Fitting a nanobody to the helices of a Bacteroidota RNA-binding protein

The helical site on this RNA-binding protein from Bacteroidota poses a problem of mixed chemistry. Leucine, valine, methionine and tryptophan lie close to charged arginine, lysine and glutamate, so a binder has to accommodate both oily and polar surface.

Target sequence: MGAMSITDALKQVMESSGWKQRIHEIRLRRDWETIVGKTIARYTSELSLRSGRLTLGTSVAPLKQELHFAKDTIKANINEYYKETVVVEVIIR

Starting nanobody: QVQLVESGGGLVQAGGSLRLSCAASGYISDDNAVGWFRQAPGKEREGVAAMTLAIGKTLYADSVKGRFTISRDKGKNTVYLQMDSLKPEDTATYYCAAIKLLPGGGLNFHWGQGTQVTVSS

The two are predicted to dock like this:
């Protein structure tokens, strides 16, 4: 592999915006309980991340109100956990 | 830290097939890639095939395209390299690696110990 090695090609793929978006989603689902704790994780019915917009869903009405109140904290905790800006907006459903 | 163990190497005649396995001691996160690399005596280690686990994108060196196939069994925490139509020039020690993109944009490699593949003419 001359100037374009497997390593170079892999780096190009892994630095692409499409790959980064997908990896952020996967990491967040994997780490959700660690970041937000067992109670929130247990009752999270929807978790999606698209273009920095994190959508959190729950059918538990008191939790939904708590999530509205905690939006900025959740965003801050996620971005601190990953040491990069993963989430720019949190949407509660 | 994940430990990687390759197996499946051996001696095979030209035109034959081998399947290499790369077993991980723990879960390989989908934010990694896994690659197969090879090194013949006196030569630099070269990439042969790689797969991003998050999106399943596969990459192959031109010298092995159409002959080698990388695949994953997530349930067994194992990545495979199916090697068909083997040639004497494929003789090398084959290594698997878990590959992670670092925050600074470089790649970090976590190497296995290697398995020998010898293709006789």
């Amino acid at each position: 592999m001359g100037a374009m090695s497997i390593t170079d090609a892999l780096k190009q793929v892994m630095e692409s915006s499409g790959w980064k978006q997908r990896i952020h989603e996967i990491r967040l689902r994997r780490d959700w309980e660690t970041i937000v704790g067992k109670t929130i994780a247990r009752y999270t019915s929807e978790l999606s991340l698209r273009s920095g917009r994190l959508t959190l869903g729950t059918s538990v009405a008191p939790l939904k109100q708590e999530l509205h109140f905690a939006k900025d904290t959740i965003k801050a905790n996620i971005n601190e956990y990953y040491k990069e800006t993963v989430v720019v907006e949190v949407i509660i459903r | 830290q994940v430990q990687l163990v390759e197996s499946g190497g051996g001696l095979v005649q030209a035109g034959g097939s081998l399947r290499l396995s790369c077993a991980a001691s723990g879960y390989i996160s989908d934010d990694n890639a896994v690659g197969w690399f090879r090194q013949a005596p006196g030569k630099e280690r070269e990439g042969v095939a790689a797969m991003t686990l998050a999106i399943g994108k596969t990459l192959y060196a031109d010298s092995v395209k159409g002959r080698f196939t990388i695949s994953r069994d997530k349930g067994k925490n194992t990545v495979y390299l199916q090697m068909d139509s083997l040639k004497p020039e494929d003789t090398a020690t084959y290594y698997c690696a878990a590959i992670k993109l670092l925050p600074g944009g470089g790649l970090n490699f976590h190497w296995g110990q290697g398995t020998q593949v010898t293709v006789s003419s």

Every structure and outcome here is computed, with none measured in an assay. Residues are numbered sequentially along each chain, without an antibody numbering scheme. All swaps are in the nanobody's binding loops, CDR1 to CDR3. Each variant is compared with the working design, the best so far, which is initially the starting nanobody.

1. What happens with A33F in CDR1 and I55L in CDR2? The variant is predicted to bind worse. The binder's A33 rests against the target's L10 and M14, and its I55 against the target's W19 and R22. A phenyl ring may crowd the first spot, and leucine reshapes the second, but no reliable pose emerges to show which matters.

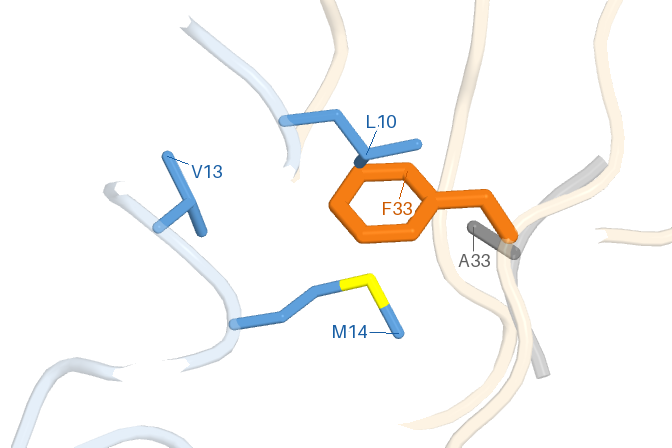
A33F is overlaid on the earlier pose near target L10, V13 and M14, with the old side chain gray, the new one orange and target residues blue. In every panel, a dashed line is a polar contact in that particular model; the text counts only contacts that most of the models share.

2. How do D31G and A33S, both in CDR1, fare? Predicted affinity is lower. The binder's D31 touches target I23 and forms salt bridges with target R27 and R30. Glycine removes that charge, while serine brings a hydroxyl to the oily patch under position 33. Either could be costly, and the variant's placement is uncertain.

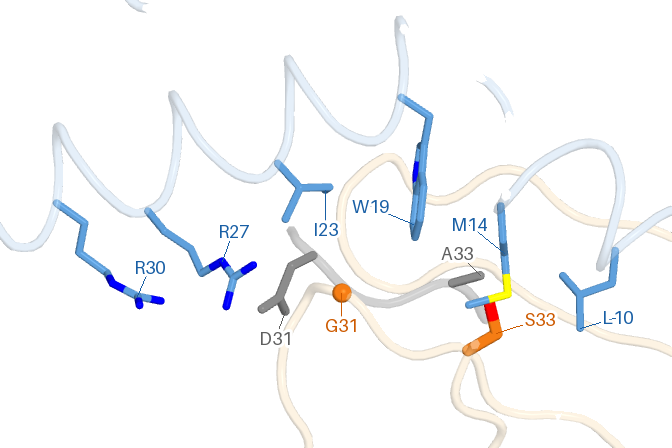
D31G and A33S are shown with target L10, M14, I23, R27 and R30.

3. What about S29T in CDR1 with F109D in CDR3? Predicted binding is reduced. The binder's S29 hydrogen-bonds to target R30, and its F109 only grazes target T7. Threonine keeps a hydroxyl, so replacing a ring with an acid is the more drastic change, though without a dependable pose the cause stays open.

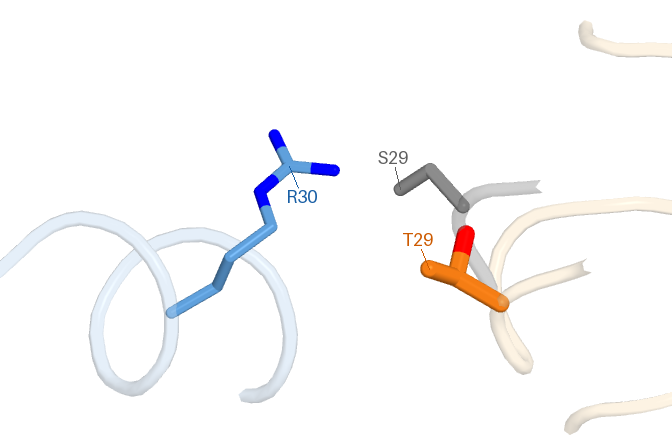
S29T is shown beside target R30.

4. What follows from T52Y in CDR2 and L107A in CDR3? The pair is predicted to be damaging. The binder's T52 sits against target W19, and its L107 against target K11. Tyrosine may be too large, and alanine may leave a gap, but the model cannot place the variant with confidence.

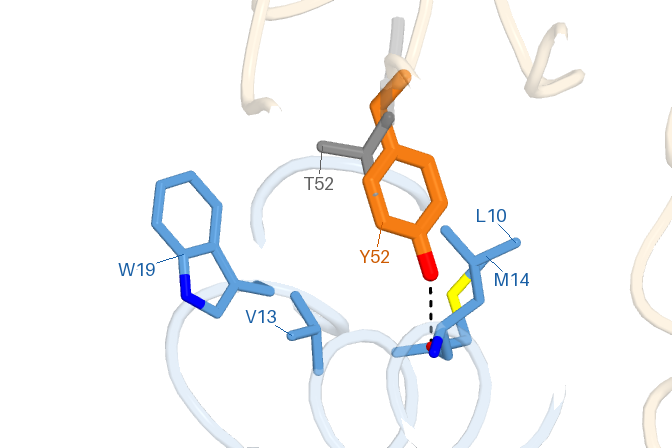
T52Y is shown with target L10, V13, M14 and W19.

5. How does CDR2 respond to A54Q and L59Y? This variant is predicted to bind worse. The binder's A54 skims target W19, R22, I23 and I26, while its L59 lies on target A9 and L10. Both replacements add bulk and polarity, which may not fit here; no trustworthy pose is available to check.

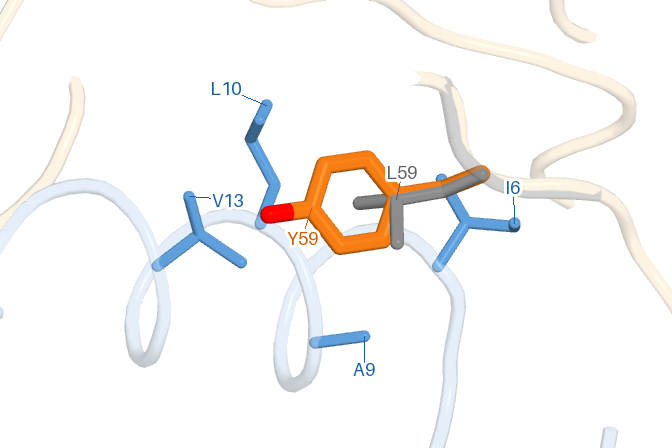
L59Y is overlaid on the earlier pose near target I6, A9, L10 and V13.

6. What do A54E in CDR2 and L101Y in CDR3 do? Predicted binding is essentially unchanged. The binder's E54 now touches target I26 and forms a salt bridge with target R22. Its Y101 keeps leucine's contacts with target M14 and E15 and adds a backbone hydrogen bond with target R27. Meanwhile, binder D30 leaves target I26 and binder A33 leaves target M14. Gains and losses may cancel, and the working design stays.

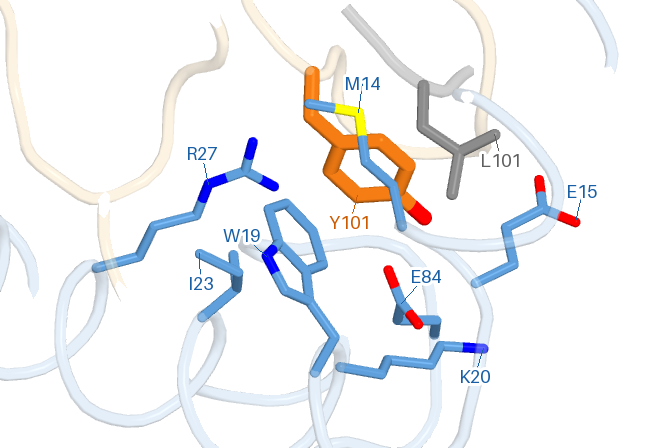
L101Y is shown with target M14, E15, W19 and R27.

7. What is the effect of D31E in CDR1 and G106R in CDR3? Predicted affinity is higher, and this becomes the working design. Like aspartate, the binder's E31 touches target I23 and pairs with target R27 and R30. Position 106 has no steady target contact before or after, while binder D30 loses target I26 and binder L101 loses target E15. Glutamate's extra reach may suit the arginines, but the contacts do not explain the gain.

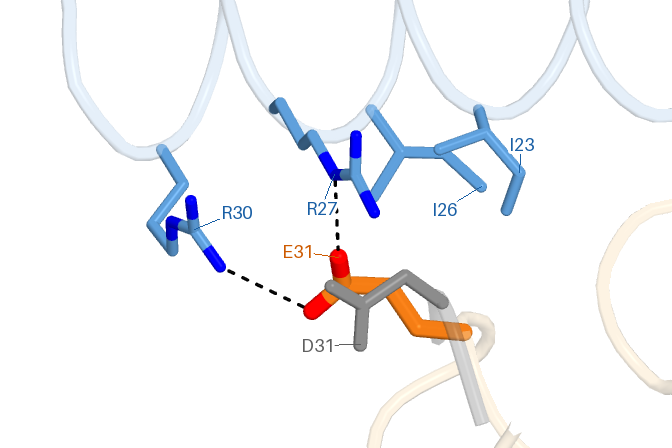
D31E is shown with target I23, I26, R27 and R30.

8. How do K57L and L59F play out in CDR2? They are predicted to be damaging. The binder's L57 touches target V13, as lysine did, and its F59 adds target I6 to leucine's contacts with A9, L10 and V13. Binder A50 and A54 gain packing, but binder A33, I99 and L101 lose their contacts with target M14, L10 and W19, respectively. The ring may be redistributing the packing without improving the fit.

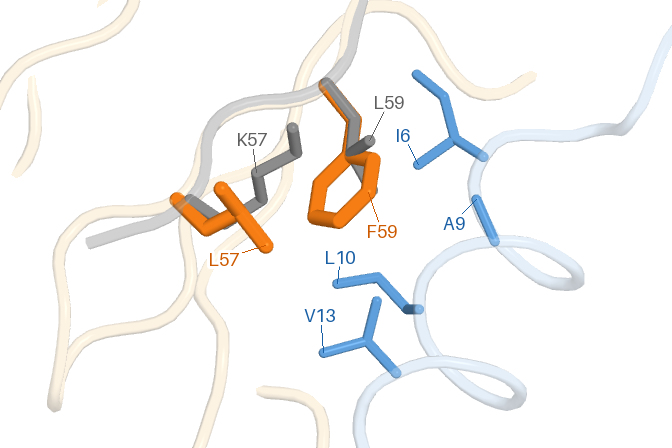
L59F and K57L are shown near target I6, A9, L10 and V13, with the old binder overlaid on the new pose.

9. What comes of A50P in CDR2 and F109L in CDR3? The variant is predicted to bind far worse. The binder's A50 only brushes target I6 and L10, and its F109 brushes target T7. No credible pose results. Such light contacts explain little, although proline, which restricts the backbone and lacks an amide hydrogen, could distort the nanobody itself.

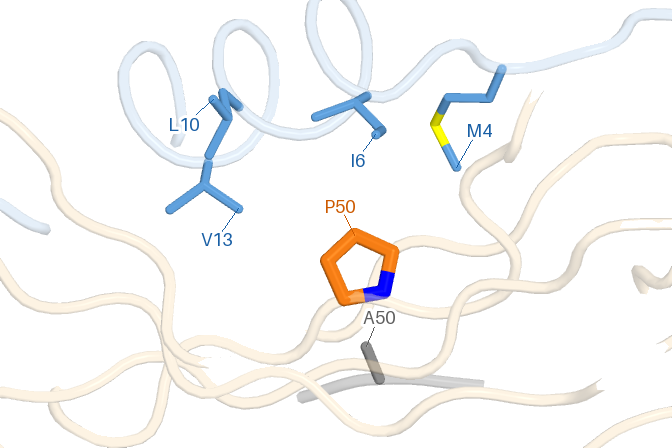
A50P is shown with target M4, I6, L10 and V13.

10. What if D30K in CDR1 accompanies I99E in CDR3? Predicted affinity is much lower. The binder's D30 lies lightly against target I23 and I26, and its I99 rests on target L10. Lysine brings positive charge toward the target's arginines, and glutamate puts an acid beside a leucine. Both are plausible liabilities, but the pose is unresolved.

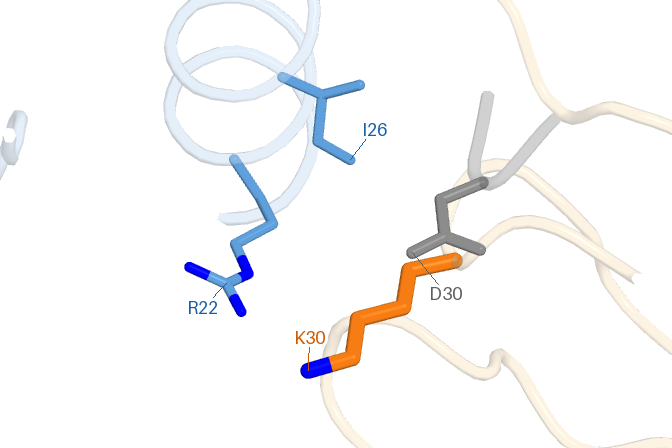
D30K is shown near target R22 and I26.

11. Where do K57T in CDR2 and L101K in CDR3 lead? Predicted binding is improved, and both swaps enter the working design. The binder's T57 keeps the contact with target V13. Its K101 lies along target M14 and W19, as leucine did, and adds a hydrogen bond to the M14 backbone, although binder A33 loses M14. Lysine's oily stem and polar tip may suit this spot, but threonine could also contribute.

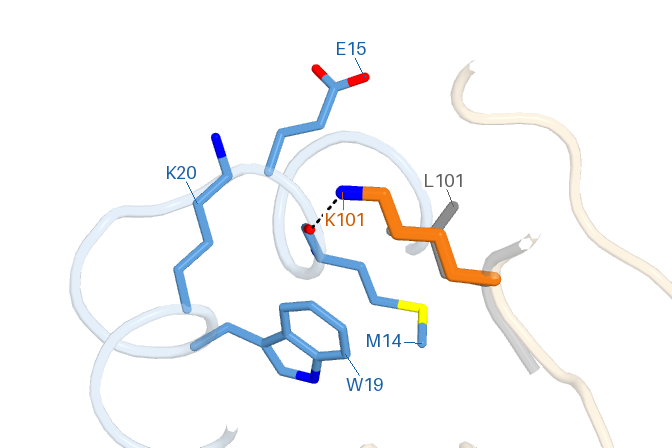
L101K is shown with target M14, E15, W19 and K20.

12. How do T52S in CDR2 and G105S in CDR3 compare? They are predicted to be tolerated, with no clear gain, and are not kept. Without threonine's methyl group, the binder's S52 nearly lets go of target V13 and W19. Its S105 hydrogen-bonds to target E15 and makes a backbone hydrogen bond with target K11, which glycine only grazed. Binder I55 picks up target V13, but binder K101 loses its hydrogen bond, so the changes may balance.

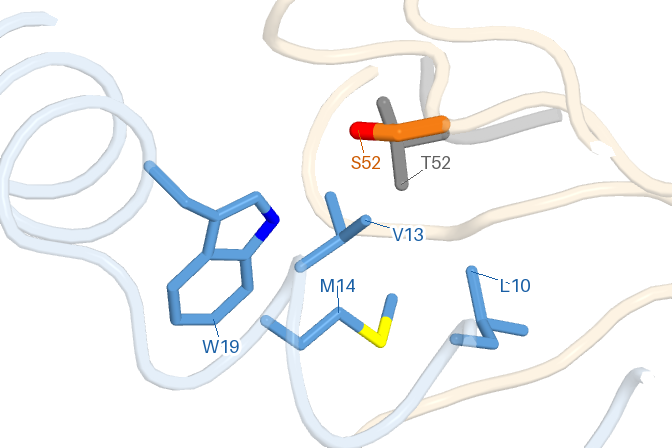
T52S is shown with target L10, V13, M14 and W19.

13. What results from I28T in CDR1 and L107R in CDR3? Predicted binding is sharply reduced. The binder's I28 has no steady target contact, whereas its L107 nestles against target L10 and K11. Arginine would set a positive charge next to that leucine and lysine, a likely mismatch, though the variant has no reliable pose to confirm it.

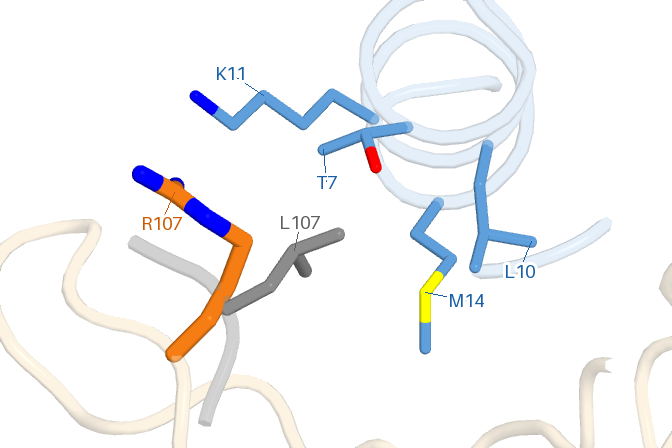
L107R is overlaid on the earlier pose near target T7, L10, K11 and M14.

14. What do I55D in CDR2 and F109M in CDR3 bring? The pair is predicted to be severely damaging. The binder's I55 covers target W19 and R22, but D55 hardly reaches W19; its M109 grazes target T7, as phenylalanine did. The pose shifts, pulling binder T52 off target V13 and W19 and binder K101 off W19. A short acid is probably a poor cover for tryptophan, even with an arginine nearby.

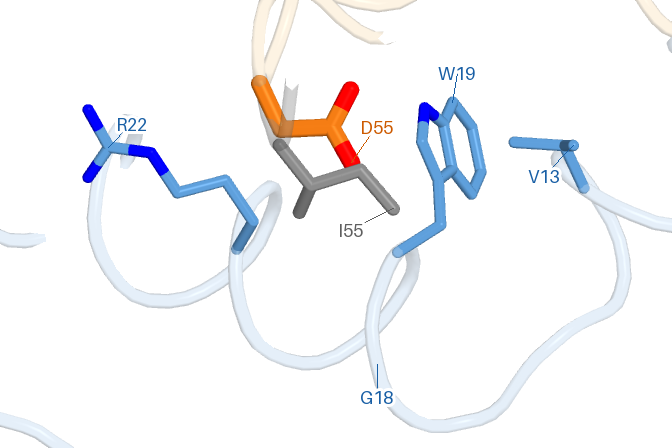
I55D is shown with target V13, G18, W19 and R22.

15. What about T52V in CDR2 with N108Y in CDR3? The variant is predicted to bind better and becomes the working design. The binder's V52 contacts target V13 and M14, where threonine contacted V13 and W19. Position 108 makes no steady target contact either way. Binder A33 trades target L10 for M14, and binder A50 takes over L10 from I99. Exchanging a hydroxyl for a methyl plausibly suits this oily patch, though tyrosine may act indirectly.

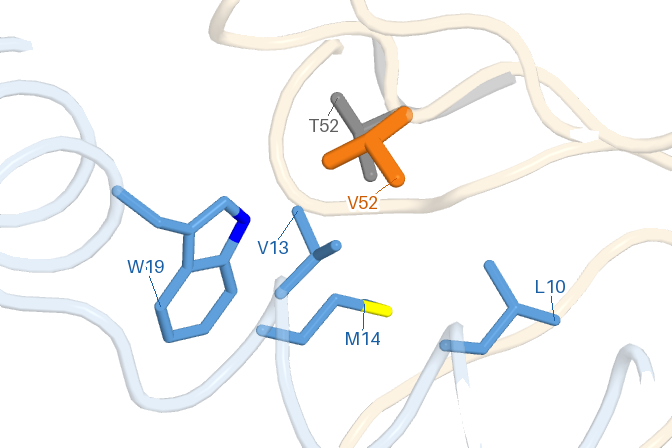
T52V is shown with target L10, V13, M14 and W19.

16. How does E31I in CDR1 combine with G105S in CDR3? Predicted affinity is far lower, and no convincing pose is found. Isoleucine cannot reproduce the salt bridges from binder E31 to target R27 and R30. G105S, near target K11, was tolerated in variant 12 alongside a different swap, so the missing acid is the likelier cause.

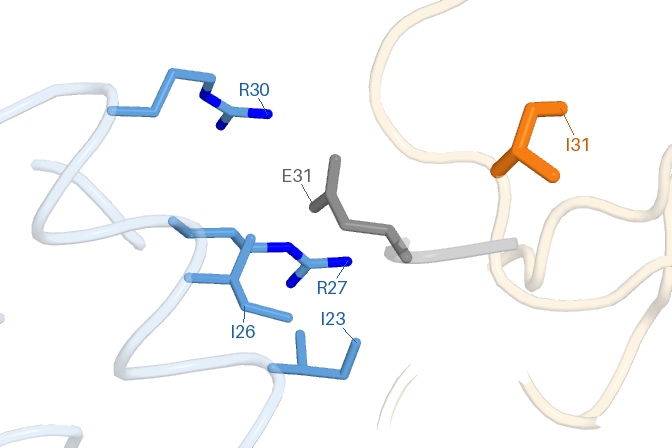
E31I is overlaid on the earlier pose near target I23, I26, R27 and R30.

17. What happens when CDR2 takes A54V and L59V? Predicted binding is reduced. The binder's V54 keeps alanine's contact with target R22, adds a backbone hydrogen bond with it and reaches target I23 and I26. Its shorter V59 touches target I6 and A9 but gives up L10 and V13. That loss may outweigh the gains at position 54.

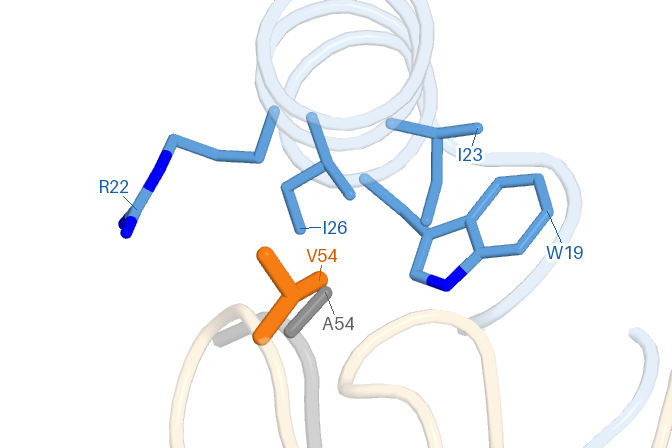
A54V is shown with target W19, R22, I23 and I26.

18. How does the same loop respond to V52K and I55F? The variant is predicted to bind much worse. Lysine would push a long, charged chain into binder V52's place against target V13 and M14. Phenylalanine may be too broad for binder I55's seat on target W19 and R22. With the pose uncertain, both explanations remain inferences.

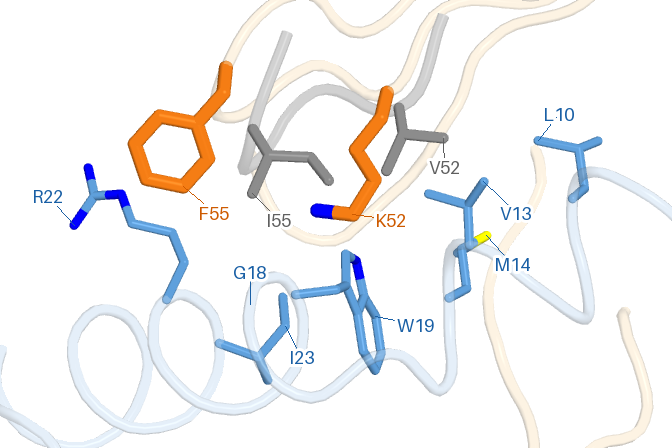
I55F and V52K are overlaid on the earlier pose near target V13, M14, W19 and R22.

19. What follows from A50I in CDR2 and I99F in CDR3? Predicted binding is greatly reduced. The binder's A50 touches target L10, and its I99 skims target L10 and M14. Enlarging both may overfill the space around that leucine, although the model offers no firm pose.

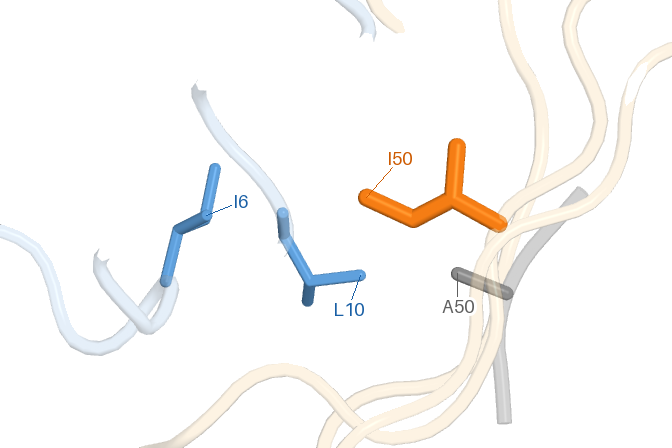
A50I is shown beside target I6 and L10.

The best design overall is variant 15, carrying D31E, T52V, K57T, L101K, G106R and N108Y. It is predicted to bind far better than the starting nanobody, and its modelled interface is moderately confident.

Final nanobody: QVQLVESGGGLVQAGGSLRLSCAASGYISDENAVGWFRQAPGKEREGVAAMVLAIGTTLYADSVKGRFTISRDKGKNTVYLQMDSLKPEDTATYYCAAIKKLPGGRLYFHWGQGTQVTVSS

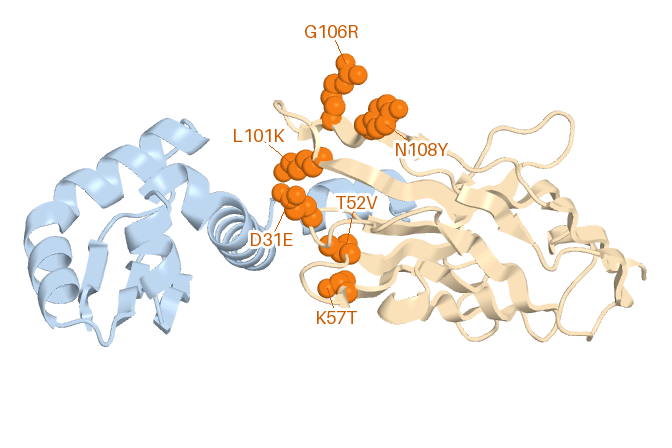
The final complex has the target in pale blue, the binder in pale orange and the side chains that differ from the start as orange spheres.

What does this target want from a binder? The predictions favor closely fitted aliphatic side chains over its oily surface: small binder A33 and A50 against target M14 and L10, V52 against target V13 and M14, I55 on target W19 and R22, L59 along target A9, L10 and V13, and L107 beside target L10 and K11. They also favor an acid at binder position 31, facing target R27 and R30, and a lysine at 101 that lies along target W19 and bonds to the M14 backbone. Binder A54 suffices beside target R22.

The predictions argue against losing the acid at binder position 31, putting charges at 52, 55, 99 or 107, and adding bulk at 33, 50, 52, 59 or 99. Extra contacts alone do not guarantee higher predicted affinity. Because every variant carries two swaps, each preference for a single position remains an inference.